Interviewer: The target is a bacterial GNAT family protein, and the sequence may be one domain of it.
Target sequence: MYVNPALPAGLTIRTASPADFNALHAARDEVAREKLYLSMFQAPPLEQAIRFFQNSLDKNHPLKLLVRDNQEVLGWCEISGVHGDMRAHIGMLGTGLVAPMRDQGLGGALMQAAIDAAWARGFTRIQLSVRMDNLRAIRLYERLGFEREGVQRKGGLVDGVYHDLLTMALLREPLPAP
The binder is a minibinder of 75 residues.
Starting binder sequence: SLAEEALDILENDPPEEALQKLNQLIDDRIKAGEADSEDDKEVIGYFYLYKYLGGLSYDDAVDELLDVARDIINR

This is the structural model for those sequences.
Amino acid sequence: MYVNPALPAGLTIRTASPADFNALHAARDEVAREKLYLSMFQAPPLEQAIRFFQNSLDKNHPLKLLVRDNQEVLGWCEISGVHGDMRAHIGMLGTGLVAPMRDQGLGGALMQAAIDAAWARGFTRIQLSVRMDNLRAIRLYERLGFEREGVQRKGGLVDGVYHDLLTMALLREPLPAP
Amino acid sequence: SLAEEALDILENDPPEEALQKLNQLIDDRIKAGEADSEDDKEVIGYFYLYKYLGGLSYDDAVDELLDVARDIINR
């Protein structure tokens, strides 16, 4: 069982609100431009992102933020429903932390908050993709209970270099009958 | 409709180029104020999910978006 560590002073994890969207977009853009962790190399146009974030809130899809002093966005974890009636139980997870926040155990706490909200809103499968060379993220996901499901060979291409992507999923068993 | 234009792009261009053209189409429709129907929101939302968020290969993202566009058109 994963146990969430206490957050350092000044840091909180909370659901995004519309007031956060510009800062969230900027944080995602910063991480994307590193070309190391996200499938995007820069954030999409701001208006596309704002529409997506608002849709997540409208659908009660988890959109959790790591914030400092209830204002500065330092990380996110989102779990968004996929298309198709047969797949209505599935959430796709995306997450990131700005560089100063990495390697401090904060990613697990952020992800657990989003995972708990995903279960609460009725997802029973959460899936993600991650570069095979991102060993630290893979270990974190395994500690949270994600299991490996397959490798998408040449699943990513960054500056002319192919990368394999690992697919992983976390499953929720149905709650016991009352 | 956005779904019809998206389908044309997705069926007729290589995956990376198709996603780039679809991104531009979506931007143009938003700037023109022509992206506010529920069908438009659905295309834009799943485009964002599969292109930017999901960690899918370009081929897999196109496959997902083809299903989205076809479902909308066939309603």
């Amino acid at each position: 069982m994963y146990v969430n560590p206490a957050l350092p002073a000044g840091l909180t994890i909370r659901t995004a609100s519309p007031a956060d969207f510009n800062a969230l977009h900027a944080a995602r853009d910063e991480v994307a431009r590193e070309k190391l962790y996200l499938s995007m190399f820069q954030a999409p146009p701001l208006e596309q992102a704002i529409r997506f974030f608002q849709n997540s809130l409208d659908k009660n899809h988890p959109l959790k933020l790591l914030v400092r002093d209830n204002q500065e966005v330092l990380g996110w974890c989102e779990i968004s429903g996929v298309h198709g009636d047969m797949r209505a139980h599935i959430g796709m997870l995306g997450t990131g932390l700005v560089a100063p926040m990495r390697d401090q155990g904060l990613g697990g706490a952020l992800m657990q908050a989003a995972i708990d909200a995903a279960w609460a809103r009725g997802f029973t499968r959460i899936q993600l993709s991650v570069r095979m060379d991102n060993l630290r993220a893979i270990r974190l996901y395994e500690r949270l209970g994600f299991e490996r499901e397959g490798v998408q060979r040449k699943g990513g291409l960054v500056d002319g270099v192919y990368h394999d992507l690992l697919t992983m999923a976390l499953l929720r068993e149905p709650l016991p009958a009352p | 409709s956005l779904a019809e234009e998206a389908l044309d792009i997705l069926e007729n261009d290589p995956p990376e180029e198709a996603l780039q053209k679809l991104n531009q189409l979506i931007d143009d429709r938003i700037k023109a104020g022509e992206a506010d129907s529920e069908d438009d929101k659905e295309v834009i939302g799943y485009f964002y999910l599969y292109k930017y968020l999901g960690g899918l290969s370009y081929d897999d993202a196109v496959d997902e978006l083809l299903d989205v566009a076809r479902d909308i058109i066939n309603r």
Designer: Everything here is computed, not measured: the structures are modelled, and the effect of each sequence change is inferred from how a structure prediction model scores the interface.

Interviewer: Take Glu42Tyr first. Does the binder bind the target better with it?
Designer: No, the prediction is worse. Position 42 is on the binder's helix 3, where Glu42 only skirts the target's His83. Tyr42 hydrogen-bonds to His83 and rests against it. Those contacts look like gains, so they don't explain the result. The parent remains the starting design.

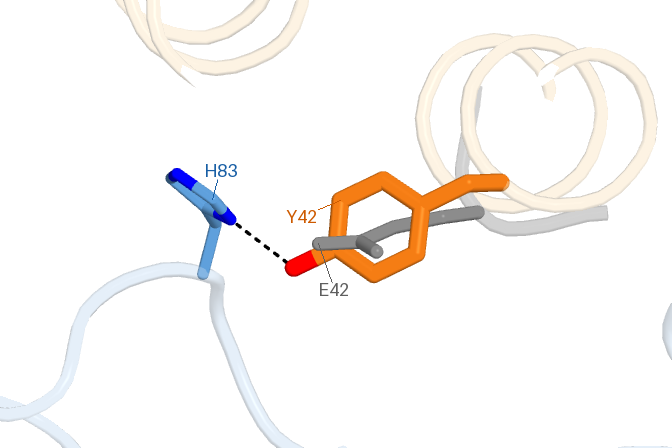
Close-up of Glu42Tyr, with the old side chain in gray, the new one in orange and the target's His83 in blue. Throughout, dashed lines are the polar contacts of just the one model drawn; the description keeps to bonds found in a majority of the models.

Interviewer: Would Val68Ile tighten or loosen the grip on the target?
Designer: Loosen it, by prediction. Val68 sits on helix 4 of the binder, against the target's His83, and Ile68 keeps that contact. Elsewhere, the binder's Tyr46 gains a hydrogen bond to the backbone of target Val82, while Tyr48 loses its contact with target Gln48. Perhaps the slightly larger side chain fits less well here. The parent is unchanged.

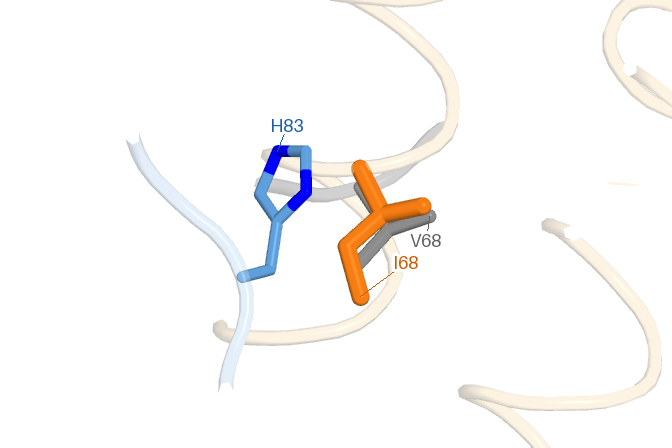
Close-up of Val68Ile beside the target's His83.

Interviewer: Is the Ser57Lys variant worth pursuing for binding?
Designer: Not for binding; it's predicted to be about the same. Ser57 lies in a binder loop, against the target's Gly155. Lys57 has only a marginal contact there. Glycine has no side chain for a lysine to pair with, which may be why the charge brings nothing. The mutation isn't carried forward.

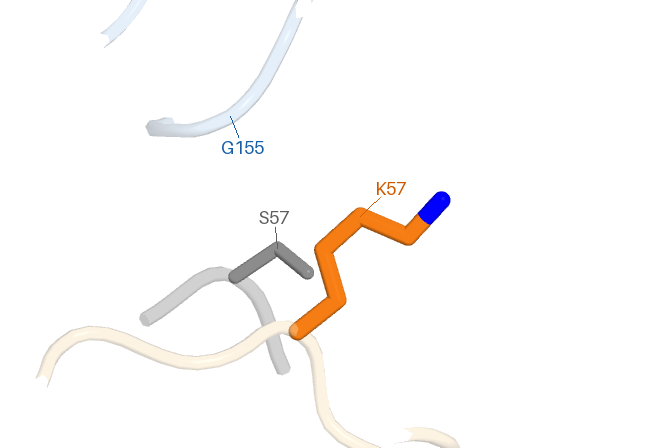
Close-up of Ser57Lys beside the target's Gly155.

Interviewer: Back to position 68. What happens to binding if we go with Val68Gln?
Designer: It gets much weaker, according to the prediction. In the parent, Val68 makes a nonpolar contact with target His83. The model can't place the glutamine variant reliably, so there are no new contacts to read. A plausible reason is that a polar side chain is a poor replacement for valine at this spot. The parent stays as it was.

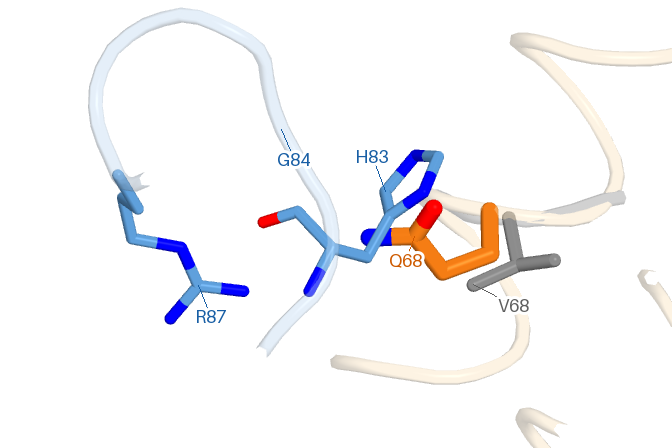
Close-up of Val68Gln, laid onto the earlier design's pose, with the target's His83, Gly84 and Arg87.

Interviewer: Now Ala35Glu. Does the binder bind the target better with it?
Designer: Yes, it's predicted to be better. Position 35 is in a loop of the binder, where the backbone of Ala35 hydrogen-bonds to the target's Arg51. In the variant that bond is gone, and Glu35 has no steady contact of its own. Leu49 also loses target Met92, and Leu53 loses target Glu78. The contacts don't account for the gain, though a negative charge near Arg51 could help. Glu35 is carried forward into the new parent.

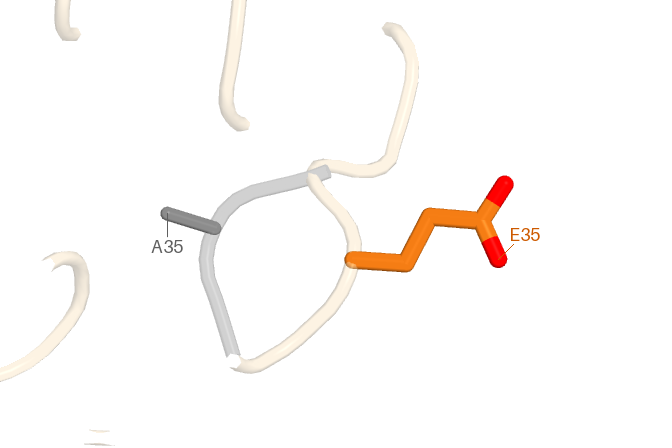
Close-up of Ala35Glu, with the old binder laid onto the new pose and no target residue close enough to be drawn.

Interviewer: Would Gly55Thr tighten or loosen the grip?
Designer: Loosen it, and by a large margin in the prediction. Gly55 is in a binder loop, passing close to target Ser39, Ser129, Gln152 and Leu165. Thr55 settles against Ser129 and hydrogen-bonds to its backbone. Yet three contacts disappear elsewhere: Asn23's hydrogen bond to target Gln48, Tyr50's contact with His83, and the bond from Tyr52's backbone to Ser39. The likely problem is added bulk where the parent has no side chain. Gly55 stays.

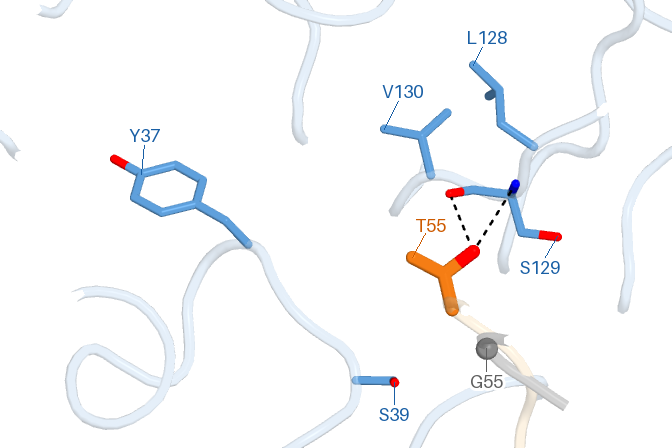
Close-up of Gly55Thr with the target's Tyr37, Ser39, Leu128, Ser129 and Val130.

Interviewer: Is the Asp27Pro variant worth pursuing for binding?
Designer: No, it's predicted to bind far worse. Asp27 is on the binder's helix 2 and hydrogen-bonds to target Gln48. Proline can't make that side-chain bond, and it tends to disrupt helices, so either effect could be to blame. The model gives no trustworthy placement for the variant, so its contacts can't settle the matter. The parent keeps Asp27.

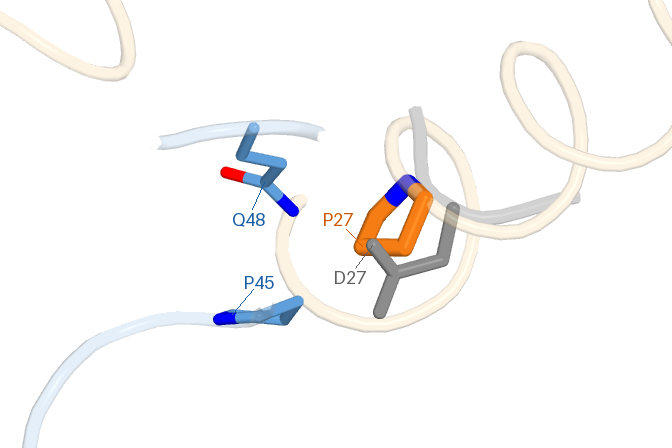
Close-up of Asp27Pro, laid onto the earlier design's pose, with the target's Pro45 and Gln48.

Interviewer: What happens to binding if we go with Tyr48Phe?
Designer: It gets weaker, the model predicts. On helix 3 of the binder, Tyr48 hydrogen-bonds to target Arg28 and lies against Arg28, Pro44, Gln48, Ala49 and Phe52. Phe48 keeps the last four but loses Arg28 altogether. Phenylalanine is tyrosine without the hydroxyl, so the missing hydrogen bond is the probable cause. Tyr48 stays in the parent.

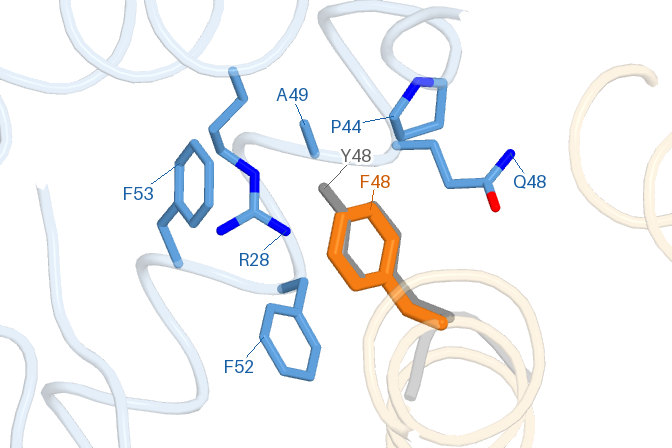
Close-up of Tyr48Phe with the target's Arg28, Pro44, Gln48, Ala49, Phe52 and Phe53.

Interviewer: And Gly45Phe? Does the binder bind better with that one?
Designer: Yes, better, as predicted. Gly45 is on helix 3 and only grazes target Phe52. Phe45 reaches Phe52, Asn55, Lys59 and His61. Nearby, the backbone of binder Lys41 gains a hydrogen bond to Asn55, and binder Glu42 forms a salt bridge with Lys59. The simplest reading is that a large aromatic ring fills space that glycine leaves empty. Phe45 joins Glu35 in the parent.

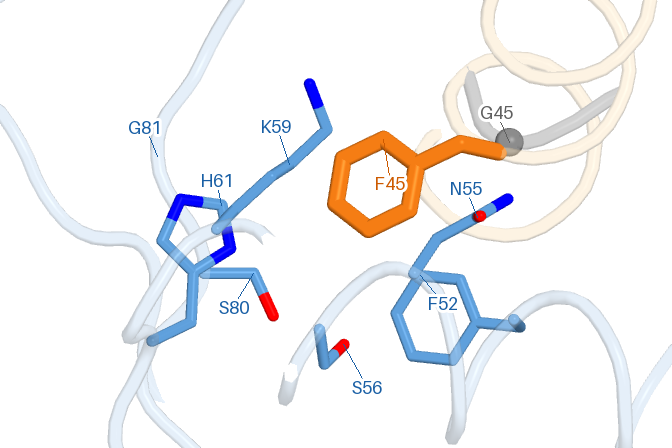
Close-up of Gly45Phe with the target's Phe52, Asn55, Ser56, Lys59, His61, Ser80 and Gly81.

Interviewer: Would Ile44Leu tighten or loosen the grip?
Designer: Neither, likely; the prediction is about level. Ile44, on helix 3, touches target Arg51, and Leu44 makes a weaker contact with it. Tyr50 also loses its contact with target His83. Isoleucine and leucine are equally large and both nonpolar, which fits the small effect. The parent keeps Ile44.

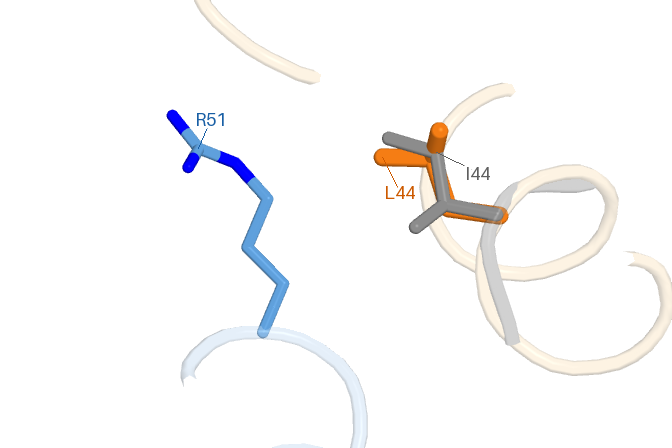
Close-up of Ile44Leu beside the target's Arg51.

Interviewer: Position 68 again, with Val68Tyr. Is this variant worth pursuing for binding?
Designer: No, it's predicted to bind worse. Tyr68 still touches target His83, as Val68 does. Around it, Glu35 gains a salt bridge with target Arg51 while Asp36 loses its own. Leu49 gains Val82, and Tyr50 gains a hydrogen bond to His83. But binder Asp71 loses both its hydrogen bond and its contact with His83, perhaps because the bulky tyrosine crowds it out. Val68 stays.

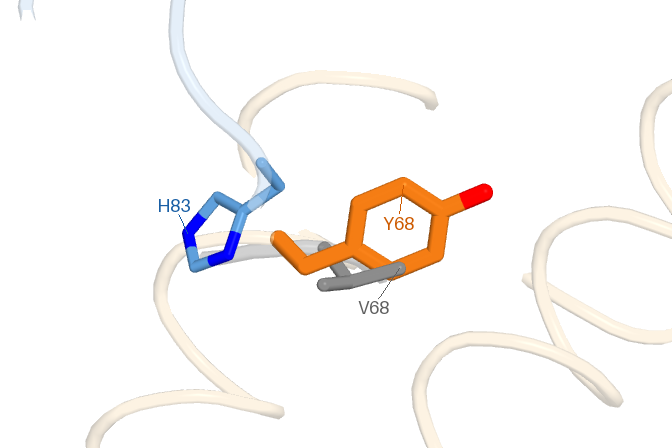
Close-up of Val68Tyr beside the target's His83.

Interviewer: What happens to binding if we go with Tyr50Trp?
Designer: It gets much weaker in the prediction. Tyr50, on helix 3, touches target His83 and hydrogen-bonds to its backbone. Trp50 has no steady contact, and the whole pose shifts. Asn23 and Ile26 both lose target Gln48, and Lys41's backbone loses Asn55. New contacts, from Lys51's backbone to Ser39 and from Leu53 to Met92, don't make up for it. Tryptophan is larger and lacks tyrosine's hydroxyl, and either could matter. The parent keeps Tyr50.

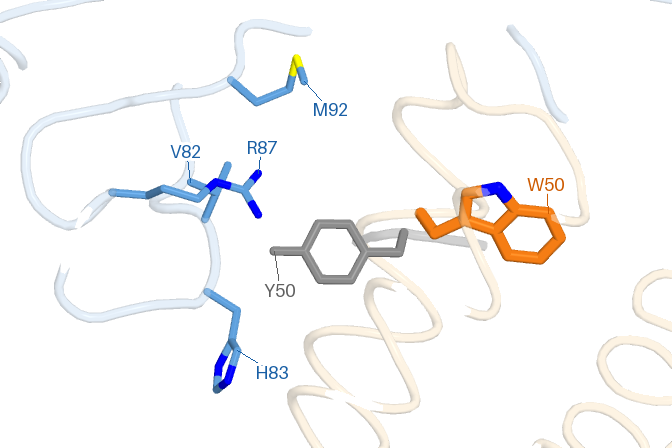
Close-up of Tyr50Trp with the target's Val82, His83, Arg87 and Met92.

Interviewer: On to Asn23Ser. Does the binder bind the target better with it?
Designer: Yes, the prediction is better. Asn23 is on helix 2 and hydrogen-bonds to target Gln48. Ser23 keeps a side-chain bond to Gln48 and adds one from its backbone. Two salt bridges drop out, Asp36 with Arg51 and Glu42 with Lys59, so the gain comes despite those losses. Serine's small polar side chain seems to suit this spot. The parent now carries Ser23, Glu35 and Phe45.

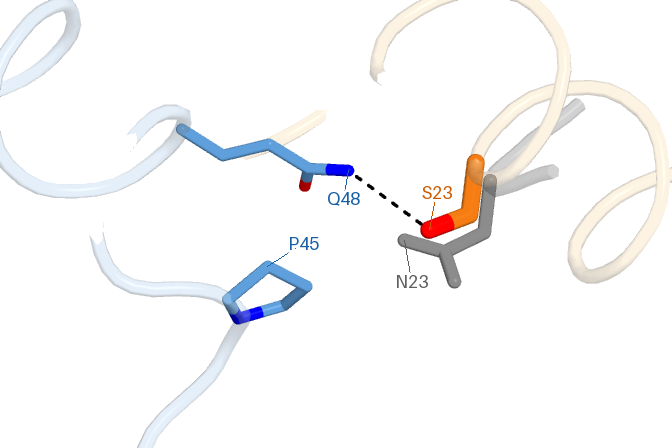
Close-up of Asn23Ser with the target's Pro45 and Gln48.

Interviewer: Would Leu49Phe tighten or loosen the grip?
Designer: Loosen it, with a large predicted drop. Leu49, on helix 3, touches target Phe52 and Met92. Phe49 keeps Phe52 but swaps Met92 for Ser80, and the pose shifts. Ser23 loses both hydrogen bonds to Gln48, and Ile26 loses its contact there. Tyr48, Tyr52 and Leu56 pick up Pro45, Met40 and Met92 respectively. The bulkier ring probably doesn't fit where leucine does. Leu49 stays.

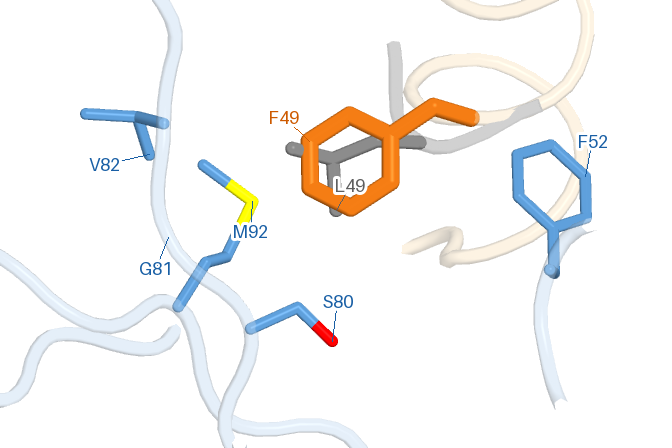
Close-up of Leu49Phe with the target's Phe52, Ser80, Gly81, Val82 and Met92.

Interviewer: Is the Gly54Asp variant worth pursuing for binding?
Designer: Not for binding; it's predicted to be unchanged. Gly54, on helix 3, comes only marginally near target Met92 and Ser129. Asp54 sits against Met92, but a charged side chain gains little from a nonpolar neighbor, which may be why nothing improves. The parent keeps Gly54.

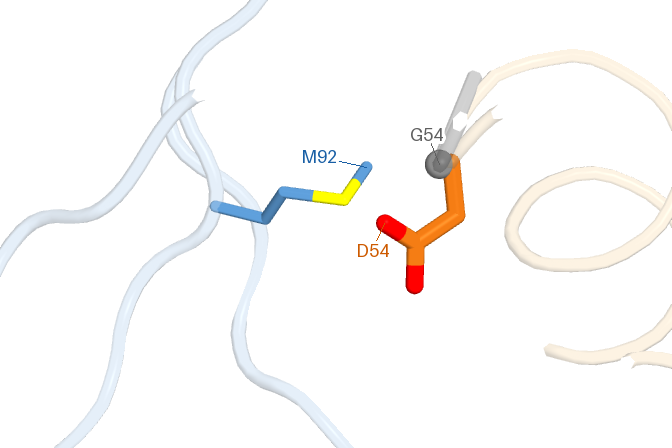
Close-up of Gly54Asp beside the target's Met92.

Interviewer: What happens to binding if we go with Phe45Leu?
Designer: It gets much weaker, by prediction. Phe45 touches target Phe52, Asn55, Lys59 and His61; Leu45 keeps only Phe52. Asp36 regains its salt bridge with Arg51 and Tyr48 gains contact with Arg28, without rescuing the result. Leucine is smaller and has no aromatic ring, so it likely covers too little of this surface. Phe45 stays.

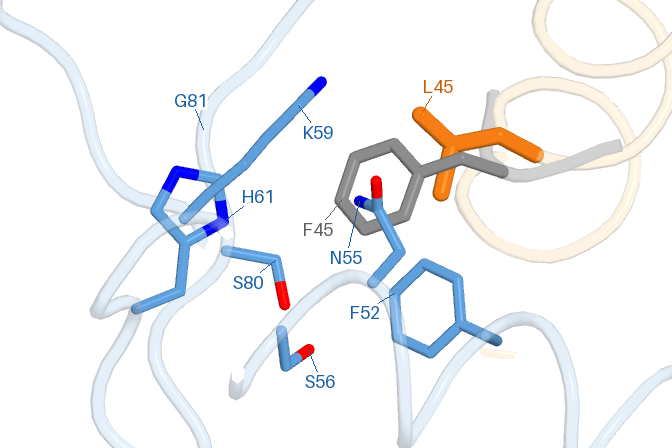
Close-up of Phe45Leu with the target's Phe52, Asn55, Ser56, Lys59, His61, Ser80 and Gly81.

Interviewer: And Lys41Ala? Does the binder bind better with it?
Designer: No, far worse, the model predicts. Lys41 is on helix 3, and its backbone hydrogen-bonds to target Asn55. Ala41 barely reaches Asn55, although Asp36 regains its salt bridge with Arg51. Alanine still has a backbone, so losing the lysine side chain doesn't directly explain the lost bond. The parent keeps Lys41.

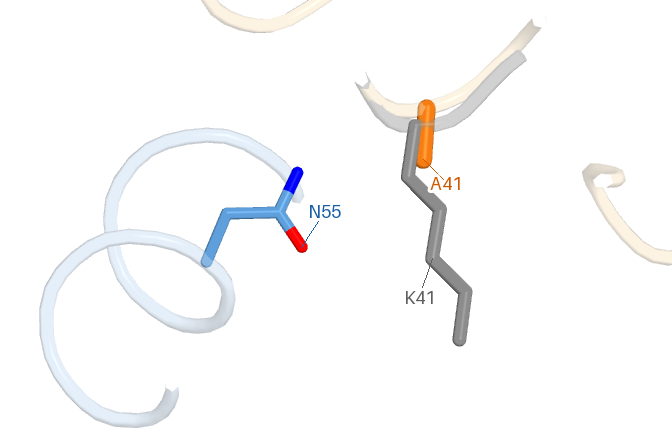
Close-up of Lys41Ala beside the target's Asn55.

Interviewer: Which design comes out best?
Designer: The parent as it now stands, with Asn23Ser/Ala35Glu/Gly45Phe. It's predicted to bind far better than the starting design.
Final binder sequence: SLAEEALDILENDPPEEALQKLSQLIDDRIKAGEEDSEDDKEVIFYFYLYKYLGGLSYDDAVDELLDVARDIINR

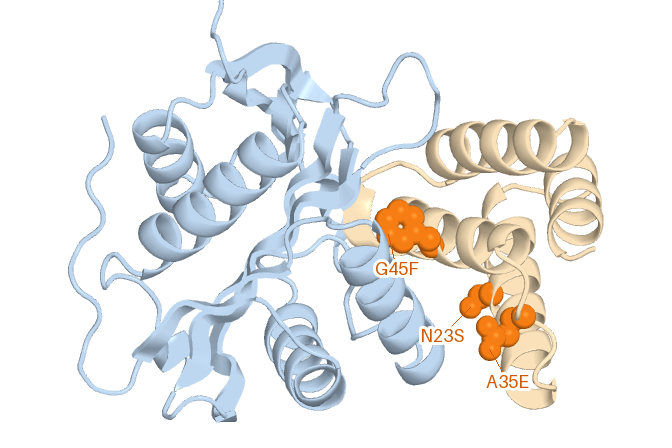
The whole final complex, with the target in pale blue, the binder in pale orange, and the side chains that differ from the start as orange spheres.

Interviewer: So what does this target want from a binder?
Designer: The predictions favor a large aromatic at 45, against target Phe52, Asn55, Lys59 and His61; both glycine and leucine do worse there. They favor tyrosine at 48, whose hydroxyl can bond to Arg28, and at 50, beside His83. Leucine suits 49, and valine suits 68 better than anything larger or more polar that is tried.

Near target Gln48, they favor serine at 23 and aspartate at 27. Glutamate at 35 is favored too, and in the final model it forms a salt bridge with Arg51, though the contacts don't explain its gain when it first appears. Lysine at 41 also matters, for reasons that remain unclear.

What to avoid is proline at 27, a side chain like threonine's at Gly55, and extra bulk at 49, 50 or 68. Positions 44, 54 and 57 tolerate the single change tried at each, so they offer little leverage so far. A new contact alone is no guarantee either: Tyr42 and Thr55 both gain hydrogen bonds, and both are predicted to weaken binding.